The target is a protein from Capnocytophaga that contains an ArnR1-like winged helix-turn-helix domain. The sequence used here may be just one domain of it.

Target sequence: MLLEEKIYLLQLIRDVNKGEEVSIPSIDRRIIRKYPEIIYQGKLKMYLSDLEEEGYLAFVDAITLQLTQKGKDCLTLYKPQQE

The binder is a nanobody of 126 residues, and it starts as: QVQLVESGGGSVQAGGSLRLSCAASGNTFSIFAMGWFRQAPGKEREGVAALRIGDGITYYADSVKGRFTVSLDNAKNTVYLQMNSLKPEDTALYYCAALTDRYDRTYDEDIPDFYWGQGTQVTVSA

In silico complex, binder last:
Amino acid sequence: MLLEEKIYLLQLIRDVNKGEEVSIPSIDRRIIRKYPEIIYQGKLKMYLSDLEEEGYLAFVDAITLQLTQKGKDCLTLYKPQQE
Amino acid sequence: QVQLVESGGGSVQAGGSLRLSCAASGNTFSIFAMGWFRQAPGKEREGVAALRIGDGITYYADSVKGRFTVSLDNAKNTVYLQMNSLKPEDTALYYCAALTDRYDRTYDEDIPDFYWGQGTQVTVSA
């Protein structure tokens, strides 16, 4: 997983539900538009599991995600230059 | 592995200045962003300022824009936070943080890609 893909996934999860619980179906179409290969090559579940293992997010259930504080801090440190 | 050591905290009166330092050691070539967070008693930790190593782009929280400046000394692997026009609400424990690139296959799964310093206290009296 590239750094830019990691940052995008974390940012998407933060933004879709303001850092609350986020369902995987609720973000799927946004991922297809930006990084279609993640979806069409079946990489999304592996990438999300890697992010959980690294401590950036947690699965609340099989399809529901939540950012950890580490995930929020990562986005704070590596912000895009736009406001 | 990356180690971060903060210094420069202390007590000042409102309107004063302090300069925090964060020296990085270890595998510093993998660092691509460094910055500062703070946490006041009873509050959530918040981001203060950040600097991207590769392109030099900086970020500042709205509450500190125009008063704080983050900078980098590449020769010393050290990031600074210059804090001017300090206010009592700036009182907090200030943490340095670093984000590393885990792009290389030599990554160990147990090696974290986000590092914290120990924190340095800043106290601003009215």
């Amino acid at each position: 997983m590239l750094l830019e893909e990691k940052i995008y996934l974390l940012q998407l999860i933060r933004d879709v539900n303001k850092g609350e619980e986020v369902s995987i179906p609720s973000i799927d179409r946004r991922i297809i538009r930006k990084y279609p290969e993640i979806i069409y090559q079946g990489k999304l579940k592996m990438y999300l599991s890697d992010l959980e293992e690294e401590g950036y997010l947690a699965f609340v259930d099989a399809i529901t995600l939540q950012l950890t504080q580490k995930g929020k801090d990562c986005l704070t440190l590596y912000k895009p230059q736009q406001e | 592995q990356v180690q971060l050591v903060e210094s420069g905290g202390g007590s000042v009166q409102a309107g004063g200045s302090l300069r925090l330092s964060c020296a990085a050691s270890g595998n510093t070539f993998s660092i691509f962003a460094m910055g500062w967070f703070r946490q006041a008693p009873g509050k959530e930790r918040e981001g203060v300022a950040a600097l991207r190593i590769g392109d030099g782009i900086t970020y500042y929280a709205d509450s500190v824009k125009g008063r704080f400046t983050v900078s980098l000394d590449n020769a010393k692997n050290t990031v600074y936070l210059q804090m001017n026009s300090l206010k009592p609400e700036d009182t907090a424990l200030y943490y340095c943080a670093a984000l590393t690139d885990r792009y290389d296959r030599t990554y160990d799964e147990d090696i974290p890609d986000f590092y914290w310093g120990q924190g340095t206290q800043v106290t601003v009296s009215a």

The site of interest brings together the two ends of the target chain. The N-terminal end supplies Met1, Leu2 and a helix bearing Leu3, Lys6 and Ile7. The C-terminal end supplies a helix bearing Lys70, Asp73, Cys74, Leu77 and Tyr78, followed by a short tail, and a loop adds Tyr56.

All structures and binding effects here are predictions, so experiments might show something different. Each trial makes substitutions in the incumbent, the best design so far, and is judged against it. The starting nanobody has no reliably predicted position on the target.

## Trial 1: F32W/Y59F

Which way does affinity move with F32W/Y59F, in CDR1 and CDR2?

Result: Downward, the prediction says. One aromatic side chain grows and the other loses its hydroxyl. With no dependable pose and both changes made at once, neither can be singled out, and both are dropped.

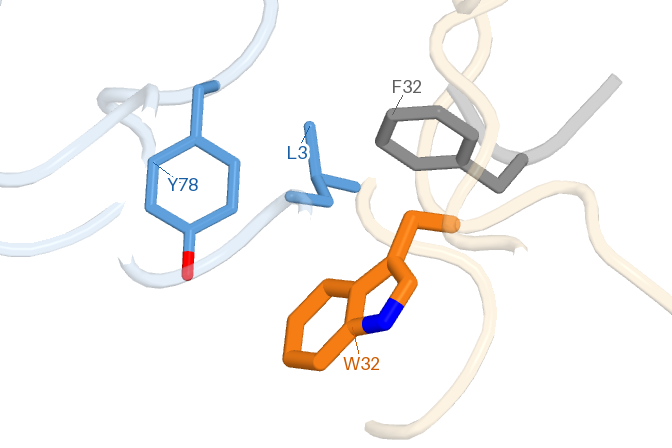
F32W, with the old side chain in gray, the new one in orange, and target Leu3 and Tyr78 in blue. Each close-up shows one of several predicted models, with close polar atoms joined by dashes; some don't hold up in repeat predictions, and the text doesn't count them.

## Trial 2: F32H/G35R

Which bin fits the CDR1 pair F32H/G35R: stronger binder, weaker binder or no change?

Result: Weaker binder, as modelled. Histidine is more polar than phenylalanine, and arginine adds a long, charged side chain where there was none. The pose is too uncertain to say which matters, and the starting design stays.

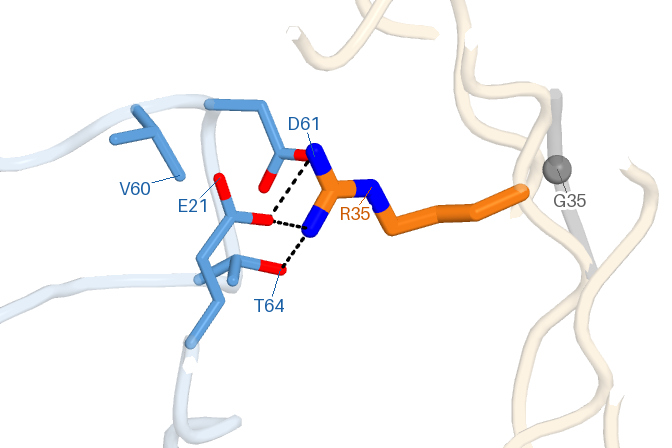
G35R with target Glu21, Val60, Asp61 and Thr64, the old binder laid onto the new pose.

## Trial 3: A33F

Does A33F, in CDR1, compromise recognition of the target?

Result: Yes, predicted recognition suffers. Swapping a methyl group for a large aromatic side chain could crowd the loop, but there are no trustworthy contacts to confirm that. The binder keeps Ala33.

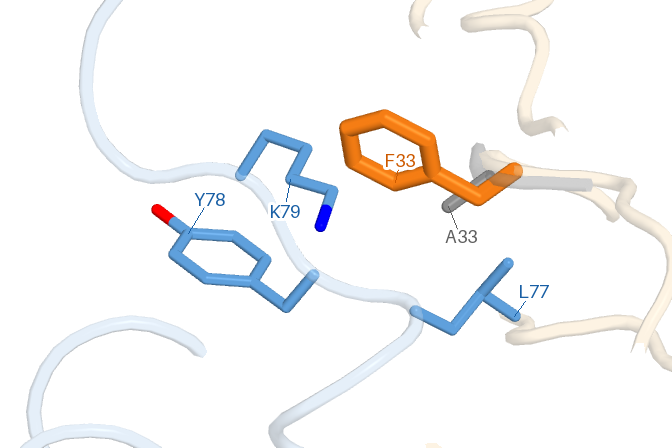
A33F with target Leu77, Tyr78 and Lys79.

## Trial 4: F114W

In which direction does F114W, in CDR3, move affinity?

Result: Downward, by computation. Tryptophan keeps the position aromatic while adding bulk and a hydrogen-bond donor. The nanobody still finds no settled pose, so the loss is unexplained, and the substitution is discarded.

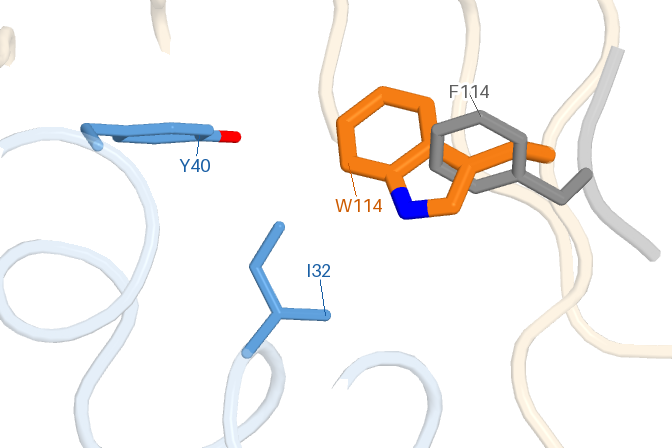
F114W with target Ile32 and Tyr40, the old binder overlaid on the new pose.

## Trial 5: F114Y

Does F114Y give a stronger binder, a weaker binder or no change?

Result: A weaker binder is predicted. Tyrosine adds only a hydroxyl to the same CDR3 ring, yet it too falls behind phenylalanine, which stays. No reliable contacts show why.

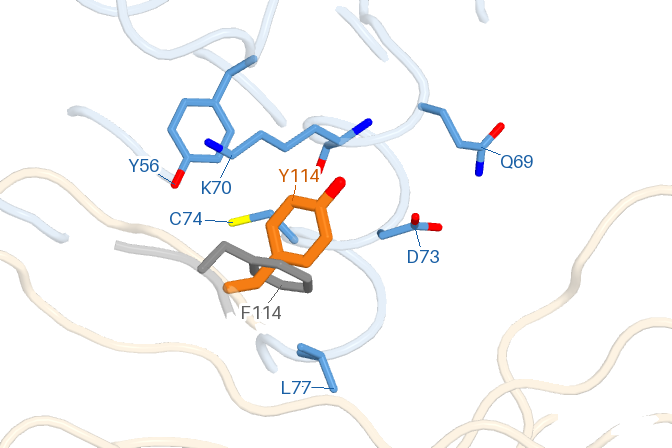
F114Y with target residues including Lys70, Asp73, Cys74 and Leu77.

## Trial 6: A97R

Is recognition compromised by A97R, at the base of CDR3?

Result: Yes, it is expected to worsen. A long, charged side chain may be hard to house where the loop leaves the framework, though the uncertain pose makes this a guess. Alanine is retained.

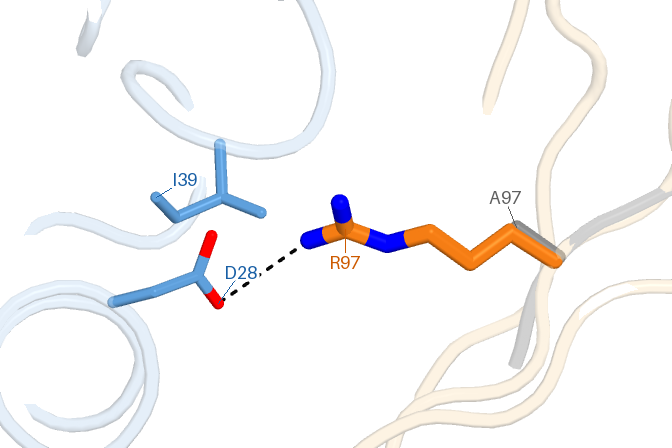
A97R with target Asp28 and Ile39, the old binder laid onto the new pose.

## Trial 7: A33V/D113E

Where does affinity go with A33V/D113E, in CDR1 and CDR3?

Result: Nowhere much; predicted affinity stays about level. Both changes are conservative, giving a somewhat larger hydrophobic side chain and a longer acid. The pose remains unresolved, and neither is carried forward.

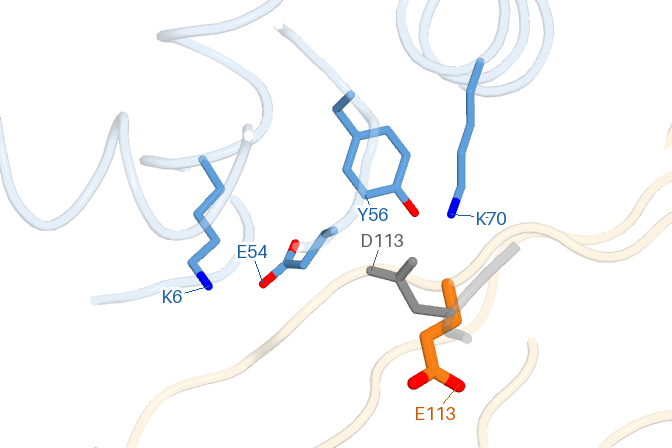
D113E with target Lys6, Glu54, Tyr56 and Lys70.

## Trial 8: G35R

How does G35R sort on its own: stronger, weaker or unchanged?

Result: Weaker, in the prediction. This CDR1 arginine is therefore unfavorable even without F32H. There are no firm contacts to interpret, and the binder keeps its glycine.

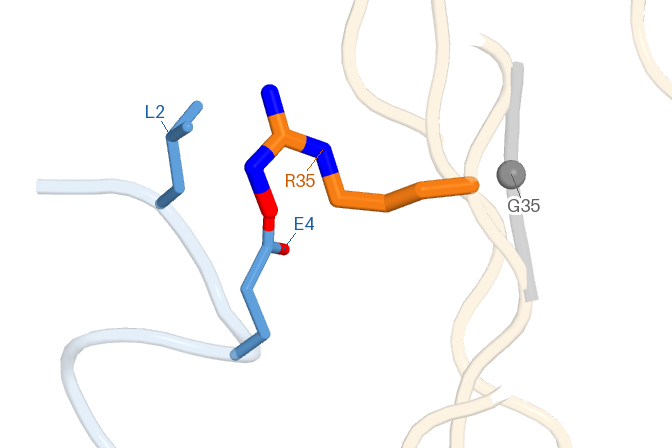
G35R with target Leu2 and Glu4, the old binder superimposed on the new pose.

## Trial 9: G35L

Does G35L, at the same position, compromise recognition?

Result: Yes, modelled recognition declines. Charged arginine and greasy leucine both lose to glycine, which suggests a shortage of room, although no dependable pose backs this up. The starting design is still the incumbent.

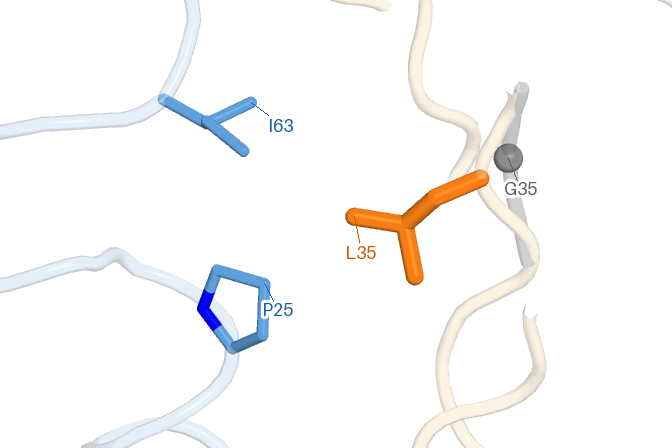
G35L with target Pro25 and Ile63, the old binder laid onto the new pose.

## Trial 10: P112L

Which way does affinity move with P112L, in CDR3?

Result: Upward, and the predicted gain is large. With proline there was no well-defined complex. Now the binder's Leu112 nestles against target Leu3, Lys6 and Tyr56, and its backbone forms a hydrogen bond with Tyr56.

A leucine, an aromatic ring and the hydrocarbon stem of a lysine make a natural seat for a hydrophobic side chain. Removing proline also frees the backbone, so the gain may reflect loop shape as well as packing. The P112L design becomes the incumbent.

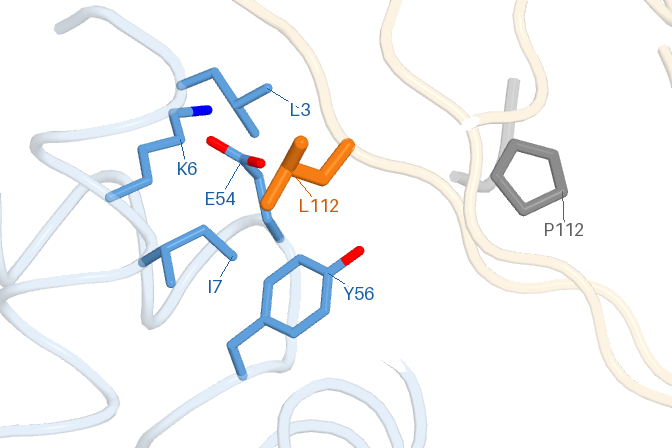
P112L with target Leu3, Lys6, Ile7, Glu54 and Tyr56, the old binder overlaid on the new pose.

## Trial 11: L99F

Which bin takes L99F, in CDR3: stronger binder, weaker binder or no change?

Result: Weaker binder, as computed. The binder's Leu99 rests on target Cys74, while phenylalanine also reaches Ile7, Tyr56 and Tyr78. Elsewhere, binder Glu109 leaves target Met1 and sits near the like-charged target Glu54.

Touching more of the target need not mean fitting it better, and the ring may push the rest of the loop out of place. Leucine stays.

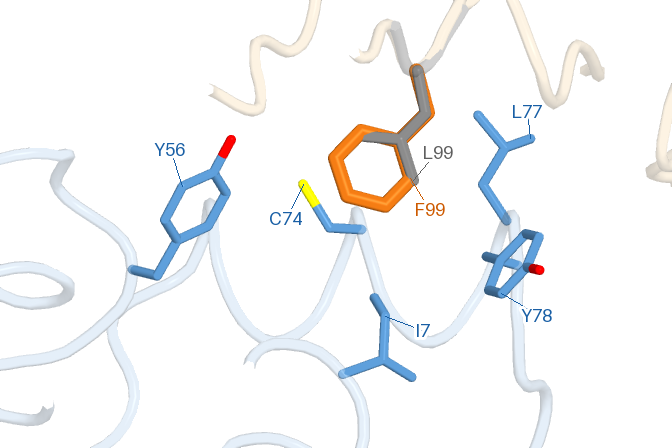
L99F with target Ile7, Tyr56, Cys74, Leu77 and Tyr78.

## Trial 12: D110K

Does the CDR3 charge reversal D110K compromise recognition?

Result: Yes, binding is predicted to weaken. The binder's Asp110 makes a backbone-to-backbone hydrogen bond with target Met1, lies against Leu2 and Leu3, and hydrogen-bonds to the backbone of Leu3. Its own backbone also bonds to target Lys6, and lysine preserves only that link.

The changes spread. Binder Ala33, Glu109 and Leu112 lose touch with target Leu77, Met1 and Leu3 respectively, while binder Leu99 picks up Leu77 and Ile111 picks up Glu54. A positive charge is plausibly unwelcome beside target Lys6 and the start of a helix. The substitution is dropped.

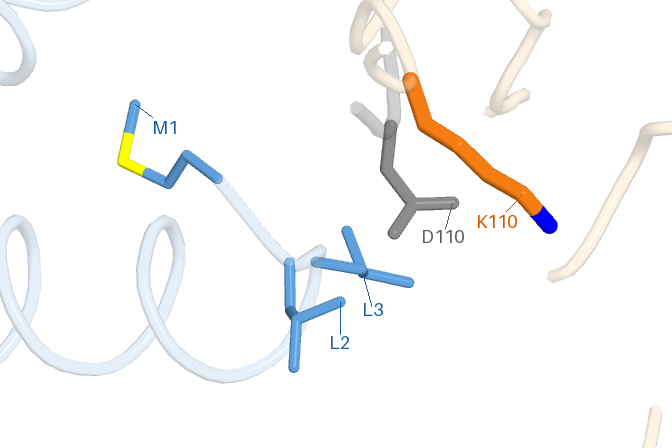
D110K with target Met1, Leu2 and Leu3.

## Trial 13: I111F

In which direction does I111F, in CDR3, take affinity?

Result: Neither; computed affinity roughly stays put. The binder's Ile111 only grazes target Lys6, and phenylalanine just brushes Lys6 and Glu54. The ring seems to find little to grip, and the incumbent stands.

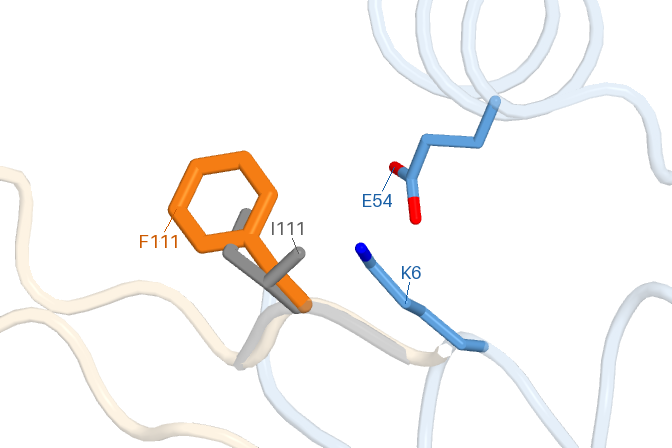
I111F with target Lys6 and Glu54.

## Trial 14: L112I

Does L112I, in CDR3, count as stronger, weaker or no change?

Result: No real change is predicted. Like leucine, isoleucine sits against target Leu3, Lys6 and Tyr56 and keeps the backbone hydrogen bond to Tyr56. Binder Leu99 gains contact with target Leu77, while binder Glu109 approaches the negative charge of target Glu54. The patch appears to accept either branching pattern, and the incumbent keeps leucine.

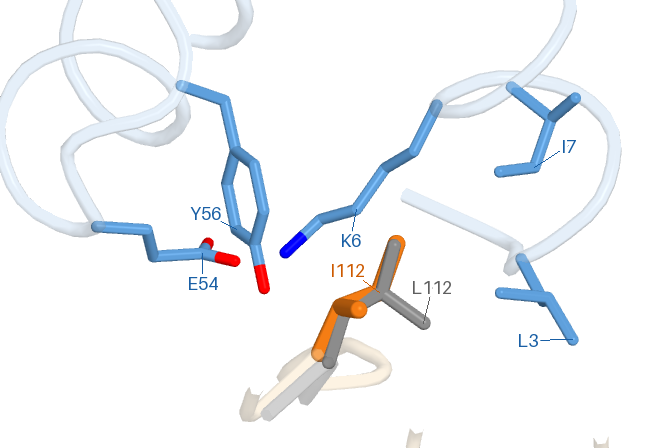
L112I with target Leu3, Lys6, Ile7, Glu54 and Tyr56.

## Trial 15: D108E

Is recognition compromised by D108E, in CDR3?

Result: No, modelled recognition is essentially unaffected. The binder's Asp108 has only glancing contact with target Met1 and Leu2, and glutamate makes no lasting contact, so there is probably little to lose. Binder Glu109 again ends up near target Glu54. The substitution is not kept.

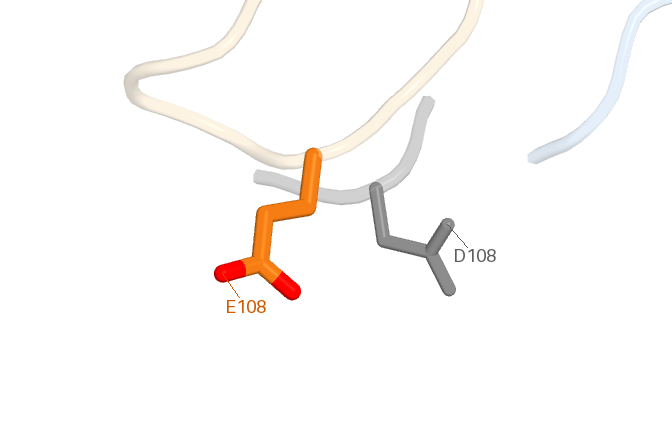
D108E, with no target residue close enough to be drawn.

## Trial 16: D110V

Where does affinity go with D110V, in CDR3?

Result: Nowhere; it is expected to stay about the same. Valine gives up aspartate's packing against target Leu2 and Leu3 and its hydrogen bond to the Leu3 backbone, but retains the backbone bonds to Met1 and Lys6. Binder Glu109 now touches target Asp50 and lies near Glu54, which binder Ile111 also contacts.

Aspartate's side chain thus looks replaceable. The trouble with D110K more likely comes from lysine itself or from losing the Met1 bond. The incumbent is unchanged.

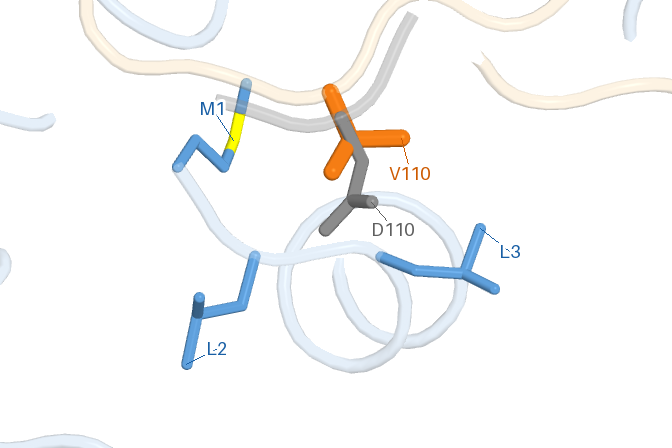
D110V with target Met1, Leu2 and Leu3.

## Trial 17: F114L

Which bin fits F114L, in CDR3: stronger binder, weaker binder or no change?

Result: Stronger binder, by prediction. The binder's Phe114 lies across target Asp73, Cys74 and Leu77, whereas leucine leans on Lys70. Over in CDR2, binder Arg52 gains a hydrogen bond to the backbone of target Tyr78.

A smaller side chain may let the nanobody settle better against this helix. That fits the losses with the larger tryptophan and tyrosine, though those were tried before there was a defined pose. F114L joins P112L in the incumbent.

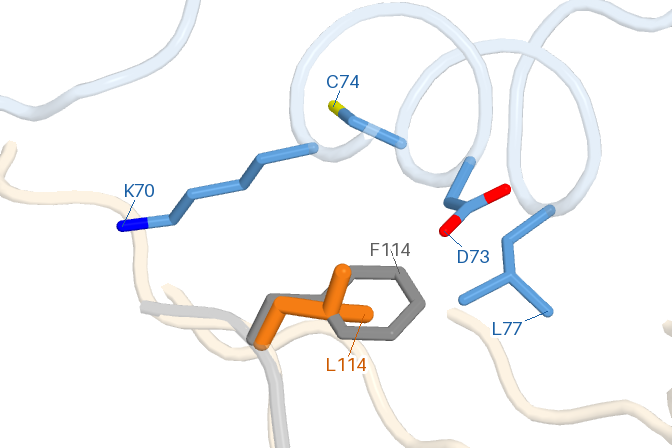
F114L with target Lys70, Asp73, Cys74 and Leu77.

## Trial 18: L112M/D113T

Does the CDR3 pair L112M/D113T compromise recognition?

Result: No, predicted recognition improves. The binder's Met112 keeps leucine's contacts with target Leu3, Lys6 and Tyr56, including the backbone hydrogen bond, and extends to Ile7 and Cys74. Binder Thr113, like the aspartate before it, merely skims target Tyr56, and binder Leu114 gains contact with target Cys74.

Methionine's long, flexible side chain plausibly helps by bridging the two target helices. D113T also removes a negative charge, however, and neither substitution is tested alone, so the credit belongs to the pair. Both are carried forward.

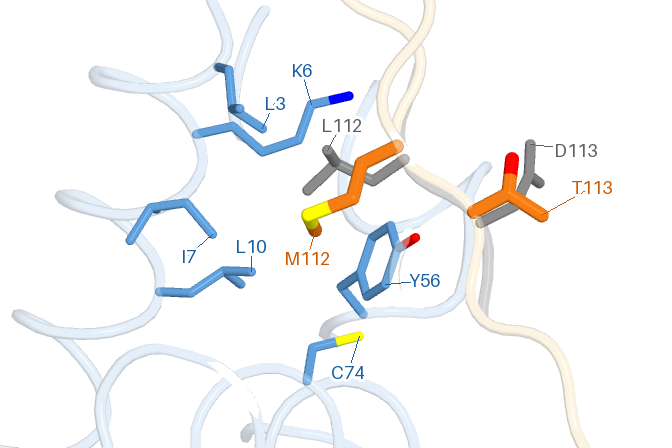
L112M/D113T with target Leu3, Lys6, Ile7, Leu10, Tyr56 and Cys74.

## The resulting design

The best design overall differs from the start by P112M/D113T/F114L. It is predicted to bind far better than the starting nanobody, with a confidently modelled interface.

Final sequence: QVQLVESGGGSVQAGGSLRLSCAASGNTFSIFAMGWFRQAPGKEREGVAALRIGDGITYYADSVKGRFTVSLDNAKNTVYLQMNSLKPEDTALYYCAALTDRYDRTYDEDIMTLYWGQGTQVTVSA

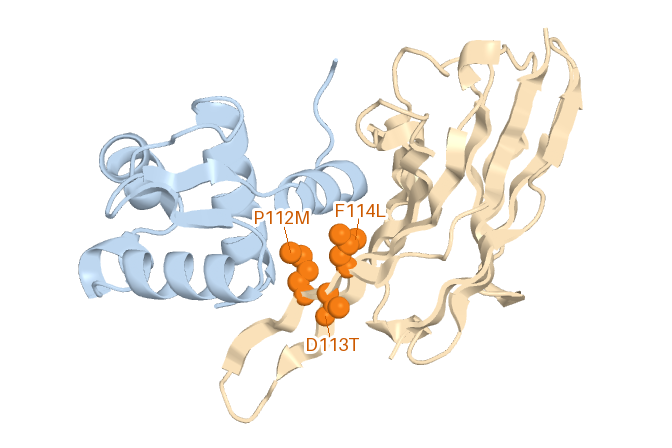
The whole final complex, with the target in pale blue, the binder in pale orange, and the side chains that differ from the start as orange spheres.

## What this target wants

Above all, the predictions favor a hydrophobic side chain at binder position 112, seated on target Leu3, Lys6 and Tyr56, with a backbone hydrogen bond to Tyr56. Leucine and isoleucine serve about equally, and methionine paired with Thr113 does best. At binder positions 99 and 114, which both meet target Cys74, they prefer leucine to phenylalanine. Position 110 accepts aspartate or valine, both of which keep backbone bonds to target Met1 and Lys6. The substitutions tried at the peripheral positions 108 and 111 make little difference.

The rest of the modelled interface is largely nonpolar. Binder Ala33, Phe37, Ala50 and Ala97 surround target Leu77, binder Phe32 meets target Leu3 and Tyr78, and binder Tyr59 rests on target Pro80. Binder Arg45 adds a salt bridge to target Asp73, and binder Arg52 bonds to the backbone of target Tyr78, though no trial tests either arginine.

The predictions argue against proline at binder position 112, lysine at 110, phenylalanine at 99 and aromatic rings at 114. They also disfavor the bulky replacements tried at 33, 35 and 97, although that evidence comes from designs with no settled pose.